Scientist: The target is a MarR family transcriptional regulator for hemolysin, from Hyphomicrobiales.

Target sequence: MTIAYDRVFSRRREVAFALHDAARMLRTYSDHRARELNTTRAQWAVLVRLQRCEGAKQSELAELLDIAPITLARLVDKLDAAGLVERRADPTDRRAHRLHLTDKAIPALGALGALAEDVMSRALAGVDDATVEAILVGLATIKANLKSELHPGACHK

Starting minibinder: PTEEDFDTRLEGMAYFESLRRGALQAFDEAPYDDDDAEERYEAALDAIEDEENRFFDAFYRSL

Backbone model:
């Protein structure tokens, strides 16, 4: 291998660390900022996921969150007590509950969204729009390549 | 960075992810009436985050 090739290969290895470090620092900063809100990380995970699948069965939501059903039940109890989530009986299965966001959850999720926008505005300070687009394209390509490798049987179809 | 630094950083990434999985498992295994389980989980995540930041920040100081 030439010296120029070795430097390019070394730079490509650093992408993995840069990606990991940036994600770690964003998590840390986001968690610190989220303490300004009155809801825990575990509770936010429920609210954000439910926003994308409102009316889901409680069991389905637990599977989507990759947590035990008893764990979700505890979190839903607290969110229900806070008036952010409500359980409705499934009309086709009296023993099942379907989960819904309340009207009170709308401003709570709005506050989280505003916080997320401010976090990203600070993290991207000094990064121009062309560079943002290059990052997004690069990350999308990395994900597509890894998805293909993780599911090689799917690519044969 | 050296090959040792590269391997150490990769091992660190796996290690801290395993700690997070362990914290979630403990949360999942807590009895329903354990009113403190969520607080313990959140505290465990904070502790993992602090240790992880110290571990990876050390590589910047050595540069």

Every effect on binding described here, like every structure, comes from computer prediction rather than laboratory measurement.

Say the first trial swaps binder Arg9 to Met and Tyr60 to Gln. Gain, loss, or no real change?

Colleague: Arg9 forms salt bridges with target Glu14 and Asp21 and rests on Phe17, while Tyr60 hydrogen-bonds to Asp21. The prediction is a gain, making this the reference, our best design so far. Met9 lies against target Ala16, Phe17 and His20, and Gln60 against Asp21. That largely nonpolar patch may suit methionine, though either swap could be responsible.

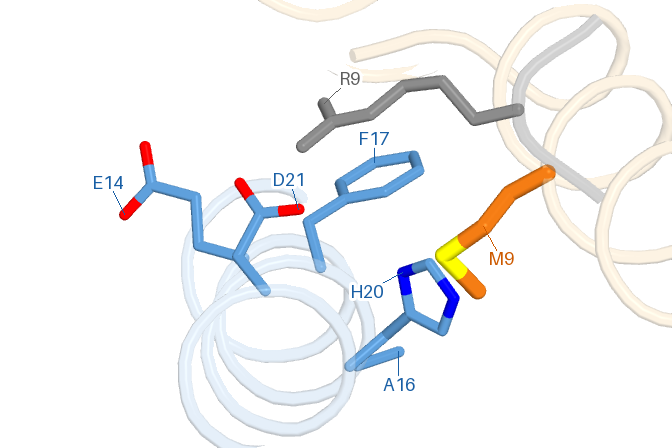
Binder Arg9 to Met near target Ala16, Phe17 and His20, with the old side chain gray, the new one orange and target residues blue. Each close-up shows one of several predicted models, with close polar atoms joined by dashes; the text follows the consensus of the predictions, so the two can differ.

Scientist: Do Asp28 to Tyr and Glu49 to Met help or hurt?

Colleague: Asp28 hydrogen-bonds to target Thr71 and the Ala68 backbone; Glu49 sits against target Thr28 and the like-charged Asp31. The swaps hurt predicted binding badly. Met49 keeps the same neighbours, but Tyr28 makes neither hydrogen bond, which may be the cost.

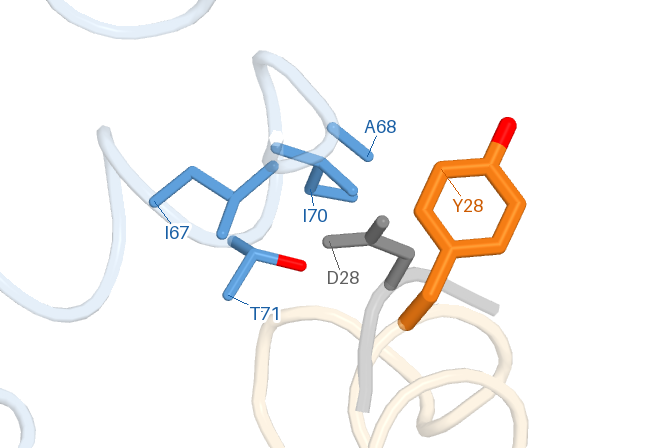
Binder Asp28 to Tyr near target Ala68 and Thr71.

Scientist: How do Glu52 to Ser and Asp57 to Ser affect recognition?

Colleague: They form salt bridges with target Arg27 and Arg24, respectively. Recognition is predicted to suffer. Both serines only graze Arg24. Binder Glu49 picks up Arg27, but that apparently cannot make up for removing two acids from a basic surface.

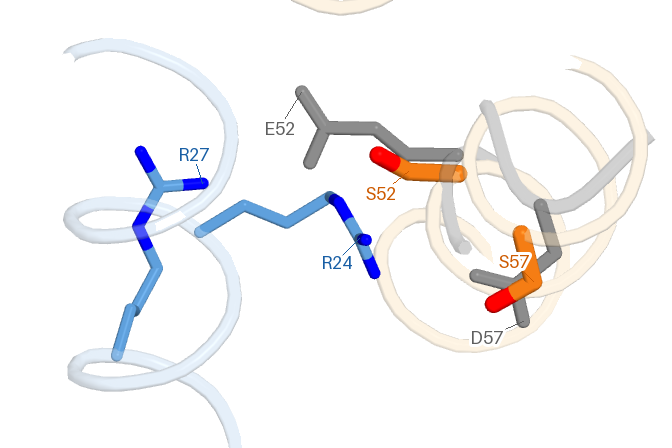
Binder Glu52 to Ser and Asp57 to Ser near target Arg24 and Arg27.

Scientist: Does binding rise after Thr2 to Val and Arg20 to Met?

Colleague: Thr2 brushes target Arg13, and Arg20 lies near another positive charge, target Arg27. No, predicted binding falls sharply, and the binder has no reliable placement. The old contacts don't explain this.

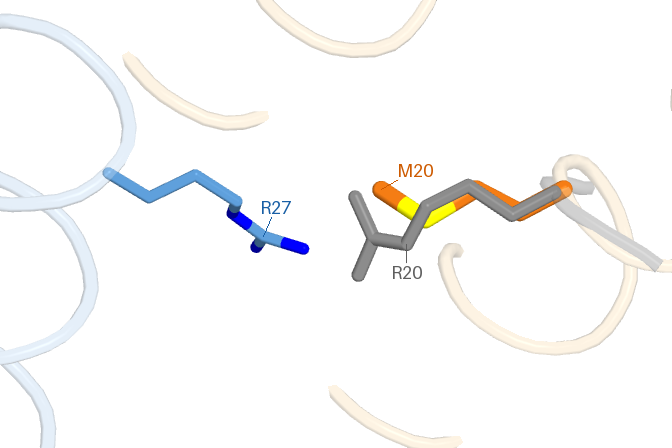
Binder Arg20 to Met near target Arg27, overlaid on the reference pose.

Scientist: Say we make Asp28 to Trp and Glu38 to Gln. Gain or loss?

Colleague: Asp28 holds target Ala68 and Thr71. Glu38 hydrogen-bonds to target Thr40 and Gln43, touches Leu75 and pairs with Lys78. A large predicted loss, leaving the binding position uncertain. Disturbing two polar anchors together may be too much.

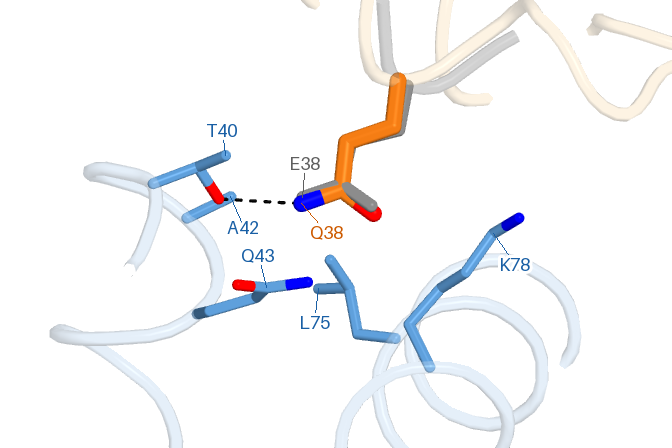
Binder Glu38 to Gln near target Thr40, Gln43 and Lys78.

Scientist: Would Asp5 to Ser and Phe27 to Tyr help or hurt?

Colleague: Asp5 skims target Phe17, while Phe27 nestles against target Thr71, Arg74 and Leu75. Neither, by the prediction, so the reference stays. Ser5 remains peripheral. Tyr27 loses Leu75 but keeps the other two and makes a backbone hydrogen bond with Arg74, so either ring seems acceptable.

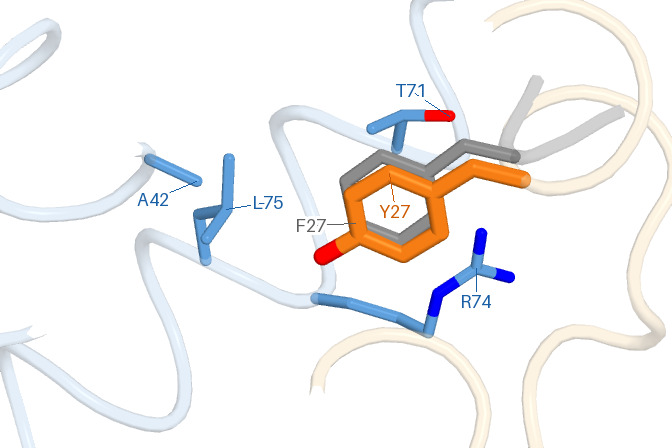
Binder Phe27 to Tyr near target Thr71, Arg74 and Leu75.

Scientist: What happens to recognition with Glu38 to Arg and Gln60 to Leu?

Colleague: Glu38 pairs with target Lys78, and Gln60 touches target Asp21. Modelled recognition suffers greatly, with no dependable arrangement of the complex. Arginine would bring a positive charge toward Lys78, a plausible cause, though Leu60 may contribute.

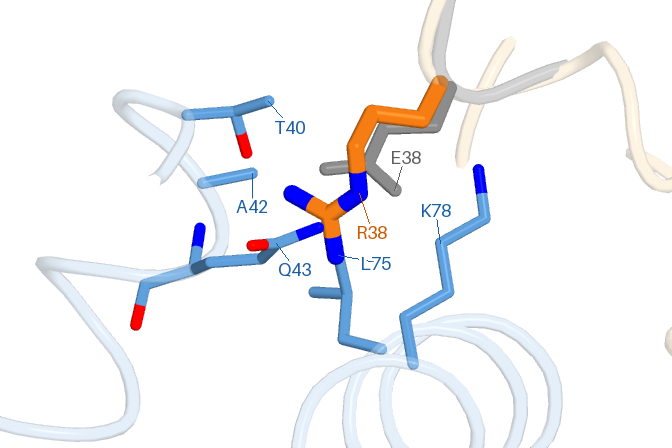
Binder Glu38 to Arg near target Gln43 and Lys78, overlaid on the reference pose.

Scientist: Is binding stronger after Glu3 to Asn and Asp28 to Asn?

Colleague: Glu3 hardly reaches target Arg13; Asp28 has its hydrogen bonds to target Ala68 and Thr71. No, predicted binding stays about flat, and the reference stands. Asn3 hydrogen-bonds to Arg13, and Asn28 preserves both of aspartate's bonds. Size and hydrogen bonding seem to matter more than charge at position 28.

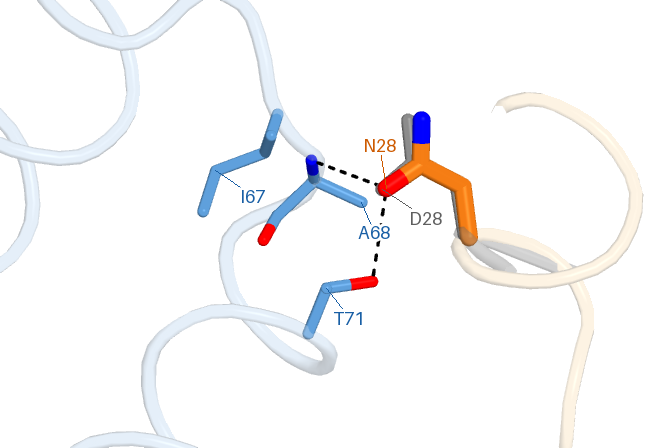
Binder Asp28 to Asn near target Ile67, Ala68 and Thr71.

Scientist: Suppose we combine Ala30 to Val with Glu38 to Arg. Any change?

Colleague: Ala30, in the binder's loop, bonds through its backbone to target Arg74, and Glu38 engages target Thr40, Gln43 and Lys78. A large predicted loss, without a trustworthy pose. Both trials with Arg38 end this way, casting suspicion on the charge reversal without isolating it.

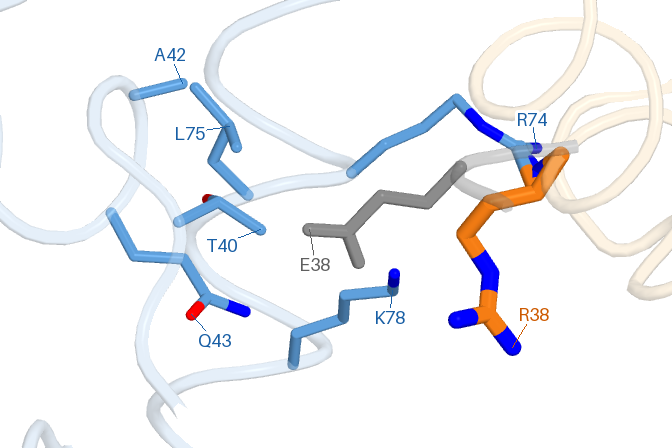
Binder Glu38 to Arg near target Gln43, Arg74 and Lys78.

Scientist: Do Asp28 to Pro and Phe56 to Tyr hurt or help?

Colleague: Asp28 bonds to target Ala68 and Thr71, and Phe56 lies against target His20 and Arg24. They hurt predicted binding. Tyr56 keeps those contacts, whereas Pro28 merely rests on Ala68. Proline has no polar side chain and may also distort the binder's first helix.

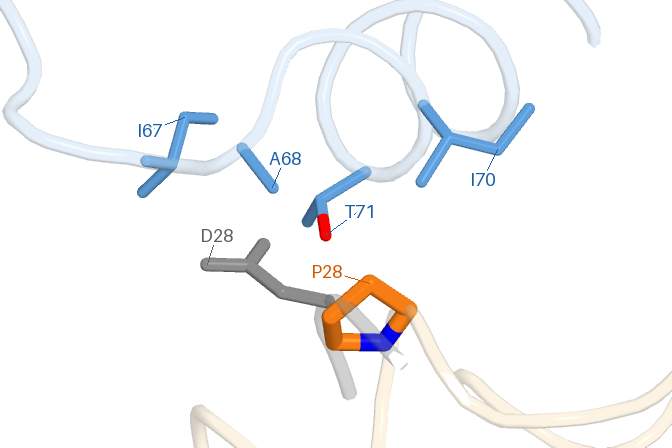
Binder Asp28 to Pro near target Ala68 and Thr71.

Scientist: How would Glu49 to Gln and Gln60 to Tyr affect recognition?

Colleague: Glu49 sits by target Thr28 and the acidic Asp31, while Gln60 touches target Asp21. Recognition is predicted to improve, and this becomes the reference. Gln49 replaces likely repulsion with a hydrogen bond to Asp31. The restored Tyr60 leans on target Phe17 and Asp21, hydrogen-bonding to His20 and the Phe17 backbone. Either could explain the gain, which comes despite binder Glu52 losing its salt bridge.

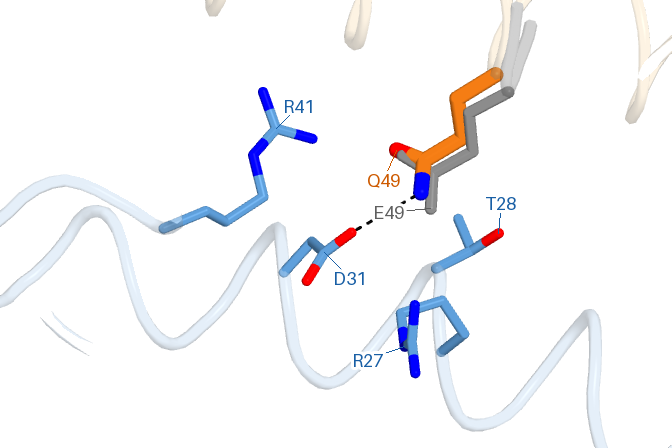
Binder Glu49 to Gln near target Thr28 and Asp31.

Scientist: Does binding go up with Glu38 to Leu and Glu42 to Gln?

Colleague: Glu38 links target Thr40, Gln43 and Lys78. Glu42 forms a salt bridge with target Arg41 and hydrogen-bonds to the backbone of Arg41 and Ala42. No, predicted binding drops steeply. Leu38 still touches Gln43, Leu75 and Lys78, and Gln42 touches Thr40, but their polar bonds are gone. Packing alone seems a poor substitute.

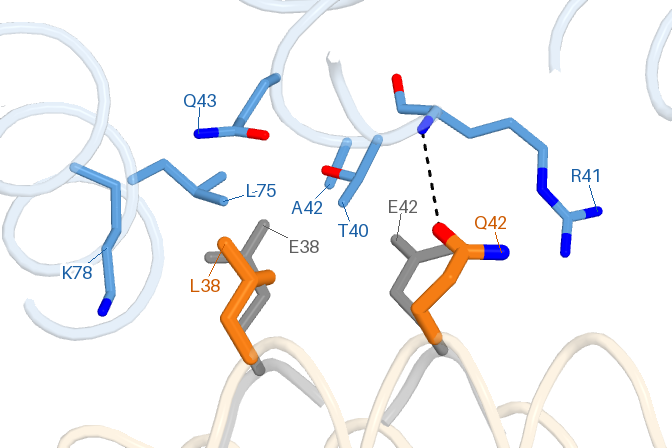
Binder Glu38 to Leu and Glu42 to Gln near target Thr40, Arg41 and Lys78.

Scientist: Say we put in Ala30 to Glu and Leu45 to Asp. Gain, loss, or neither?

Colleague: Ala30 has its backbone bond to target Arg74, and Leu45 lies against target Arg41. A predicted loss. Glu30 keeps that bond. Asp45 gains salt bridges with target Arg27 and Arg41 but approaches the negative Asp31, and binder Pro31 and Glu42 each lose a backbone bond. Those costs may outweigh the new pairings.

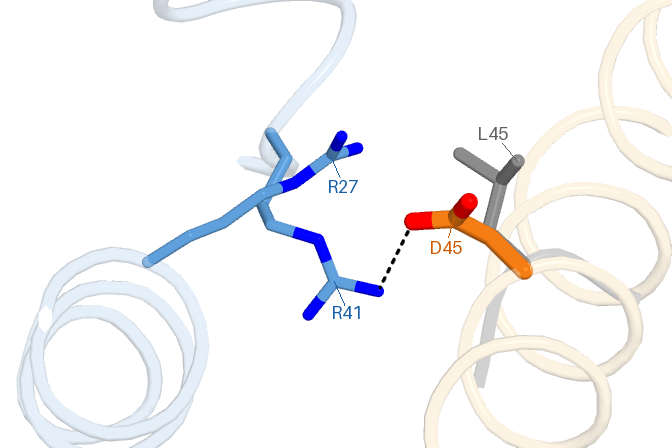
Binder Leu45 to Asp near target Arg27 and Arg41.

Scientist: Will Glu38 to Gln and Leu45 to Tyr help or hurt?

Colleague: Glu38 bonds to target Thr40, Gln43 and Lys78; Leu45 rests on target Arg41. They are predicted to hurt. Tyr45 still meets Arg41, and Gln38 keeps both hydrogen bonds but loses the Lys78 salt bridge. The charge itself probably matters, although tyrosine's bulk could contribute.

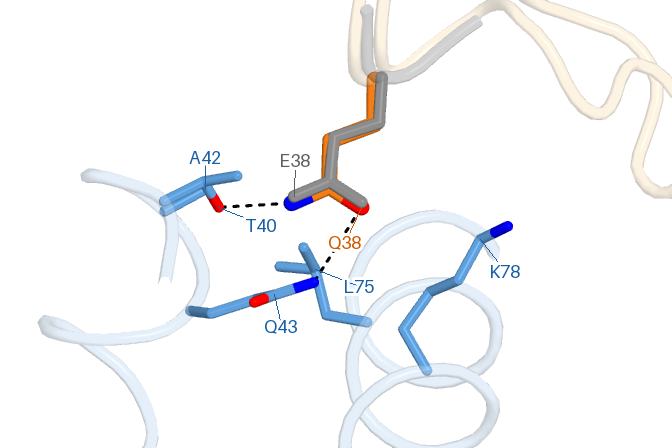
Binder Glu38 to Gln near target Thr40, Gln43 and Lys78.

Scientist: What do Tyr41 to Gly and Tyr60 to Trp do to recognition?

Colleague: Tyr41 only grazes target Ala42, while Tyr60 engages target Phe17, His20 and Asp21. Predicted recognition suffers severely. Trp60 bonds to Asp21 but gives up Phe17 and His20. Gly41 makes no lasting target contact, and glycine may loosen the binder's second helix.

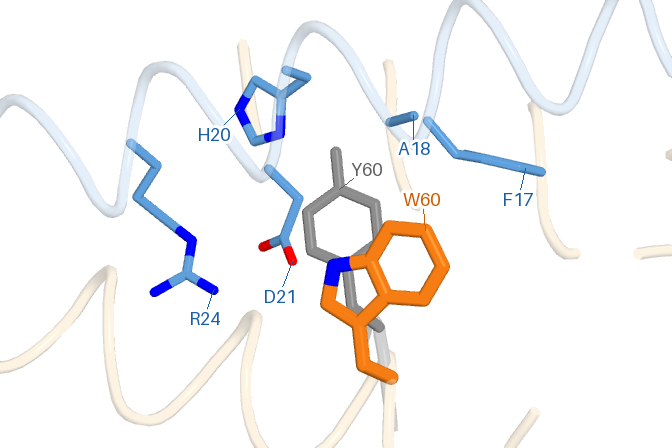
Binder Tyr60 to Trp near target Phe17, His20 and Asp21.

Scientist: Does binding rise with Glu42 to Pro and Glu52 to Tyr?

Colleague: Glu42 grips target Arg41 and Ala42, while Glu52 now just brushes target Arg24. No, it is predicted to fall a long way, and the binder's placement is uncertain. Proline removes the acid and could kink the helix, making it the likelier cause.

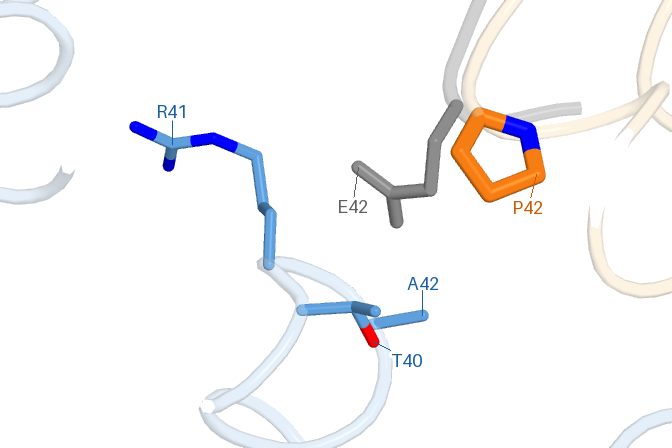
Binder Glu42 to Pro near target Thr40, Arg41 and Ala42.

Scientist: Take Glu38 to Trp with Glu42 to Gln. Is that a gain or a loss?

Colleague: These glutamates bond to target residues from Thr40 to Gln43, and to Lys78. A large predicted loss. Trp38 lies against Gln43, Leu75 and Lys78, and Gln42 against Thr40, with no polar bonds. As in the Leu38 trial, binder Asp28 also loses target Ala68, suggesting that the disruption spreads.

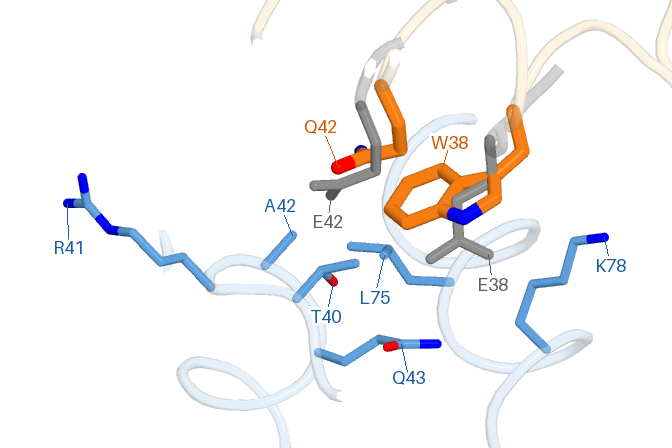
Binder Glu38 to Trp and Glu42 to Gln near target Arg41, Gln43 and Lys78.

Scientist: Do Asp28 to Leu and Asn53 to His help or hurt?

Colleague: Asp28 hydrogen-bonds to target Ala68 and Thr71, and Asn53 to target Arg24 and Thr28. They hurt greatly in the prediction. Leu28 only touches Thr71, and His53 keeps just the Arg24 bond. Both sites may prefer small polar side chains.

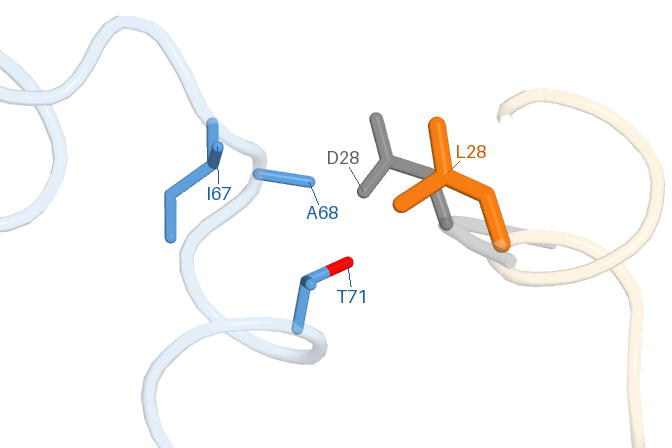
Binder Asp28 to Leu near target Ala68 and Thr71.

Scientist: How does recognition fare with Thr2 to Ser and Tyr32 to Ile?

Colleague: Thr2 skims target Arg13. Tyr32 lies on target Ile70 and Ala73 and hydrogen-bonds to Asp77. Predicted recognition looks essentially the same, so the reference stays. Ser2 remains marginal and Ile32 keeps only Ile70, suggesting that the Asp77 bond is dispensable.

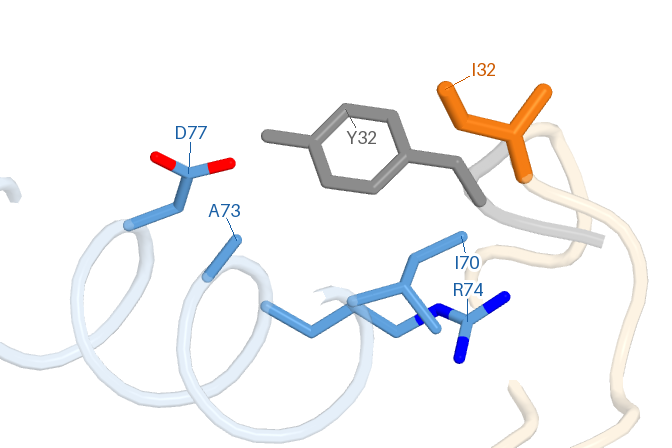
Binder Tyr32 to Ile near target Ile70, Ala73 and Asp77.

Scientist: Which design comes out best overall?

Colleague: The one carrying Arg9 to Met and Glu49 to Gln, with Tyr60 restored. It is predicted to bind far better than the start, with a confidently modelled interface.

Its sequence: PTEEDFDTMLEGMAYFESLRRGALQAFDEAPYDDDDAEERYEAALDAIQDEENRFFDAFYRSL

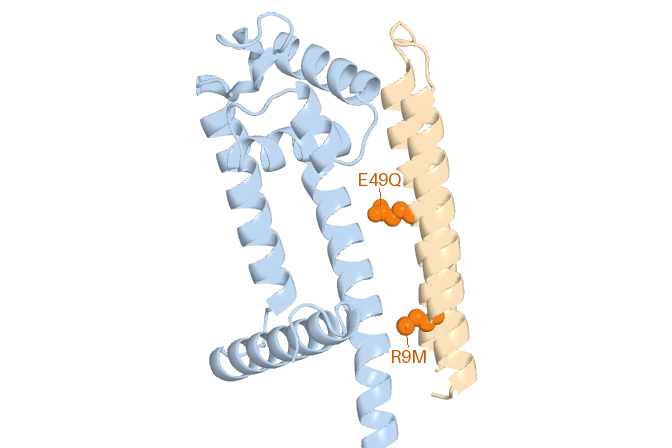
The final complex, with the target pale blue, the binder pale orange and side chains that differ from the start as orange spheres.

Scientist: So what does this target want from a binder?

Colleague: Swaps came in pairs, so individual roles are inferred. The predictions favor glutamates at binder positions 38 and 42, facing target Lys78 and the stretch from Thr40 to Gln43, and a small hydrogen-bonding Asp or Asn at 28 for target Ala68 and Thr71.

Around target Phe17 and His20, they favor binder Met9 and Tyr60. Neutral Gln49 suits target Asp31, while binder Asn53 and Asp57 complement target Arg24. Binder position 27 accepts Phe or Tyr, and 32 tolerates Ile.

They argue against bulky or nonpolar residues at 28, removing or reversing the charges at 38 and 42, placing acids beside target Asp31, and putting proline or glycine into the binder's helices.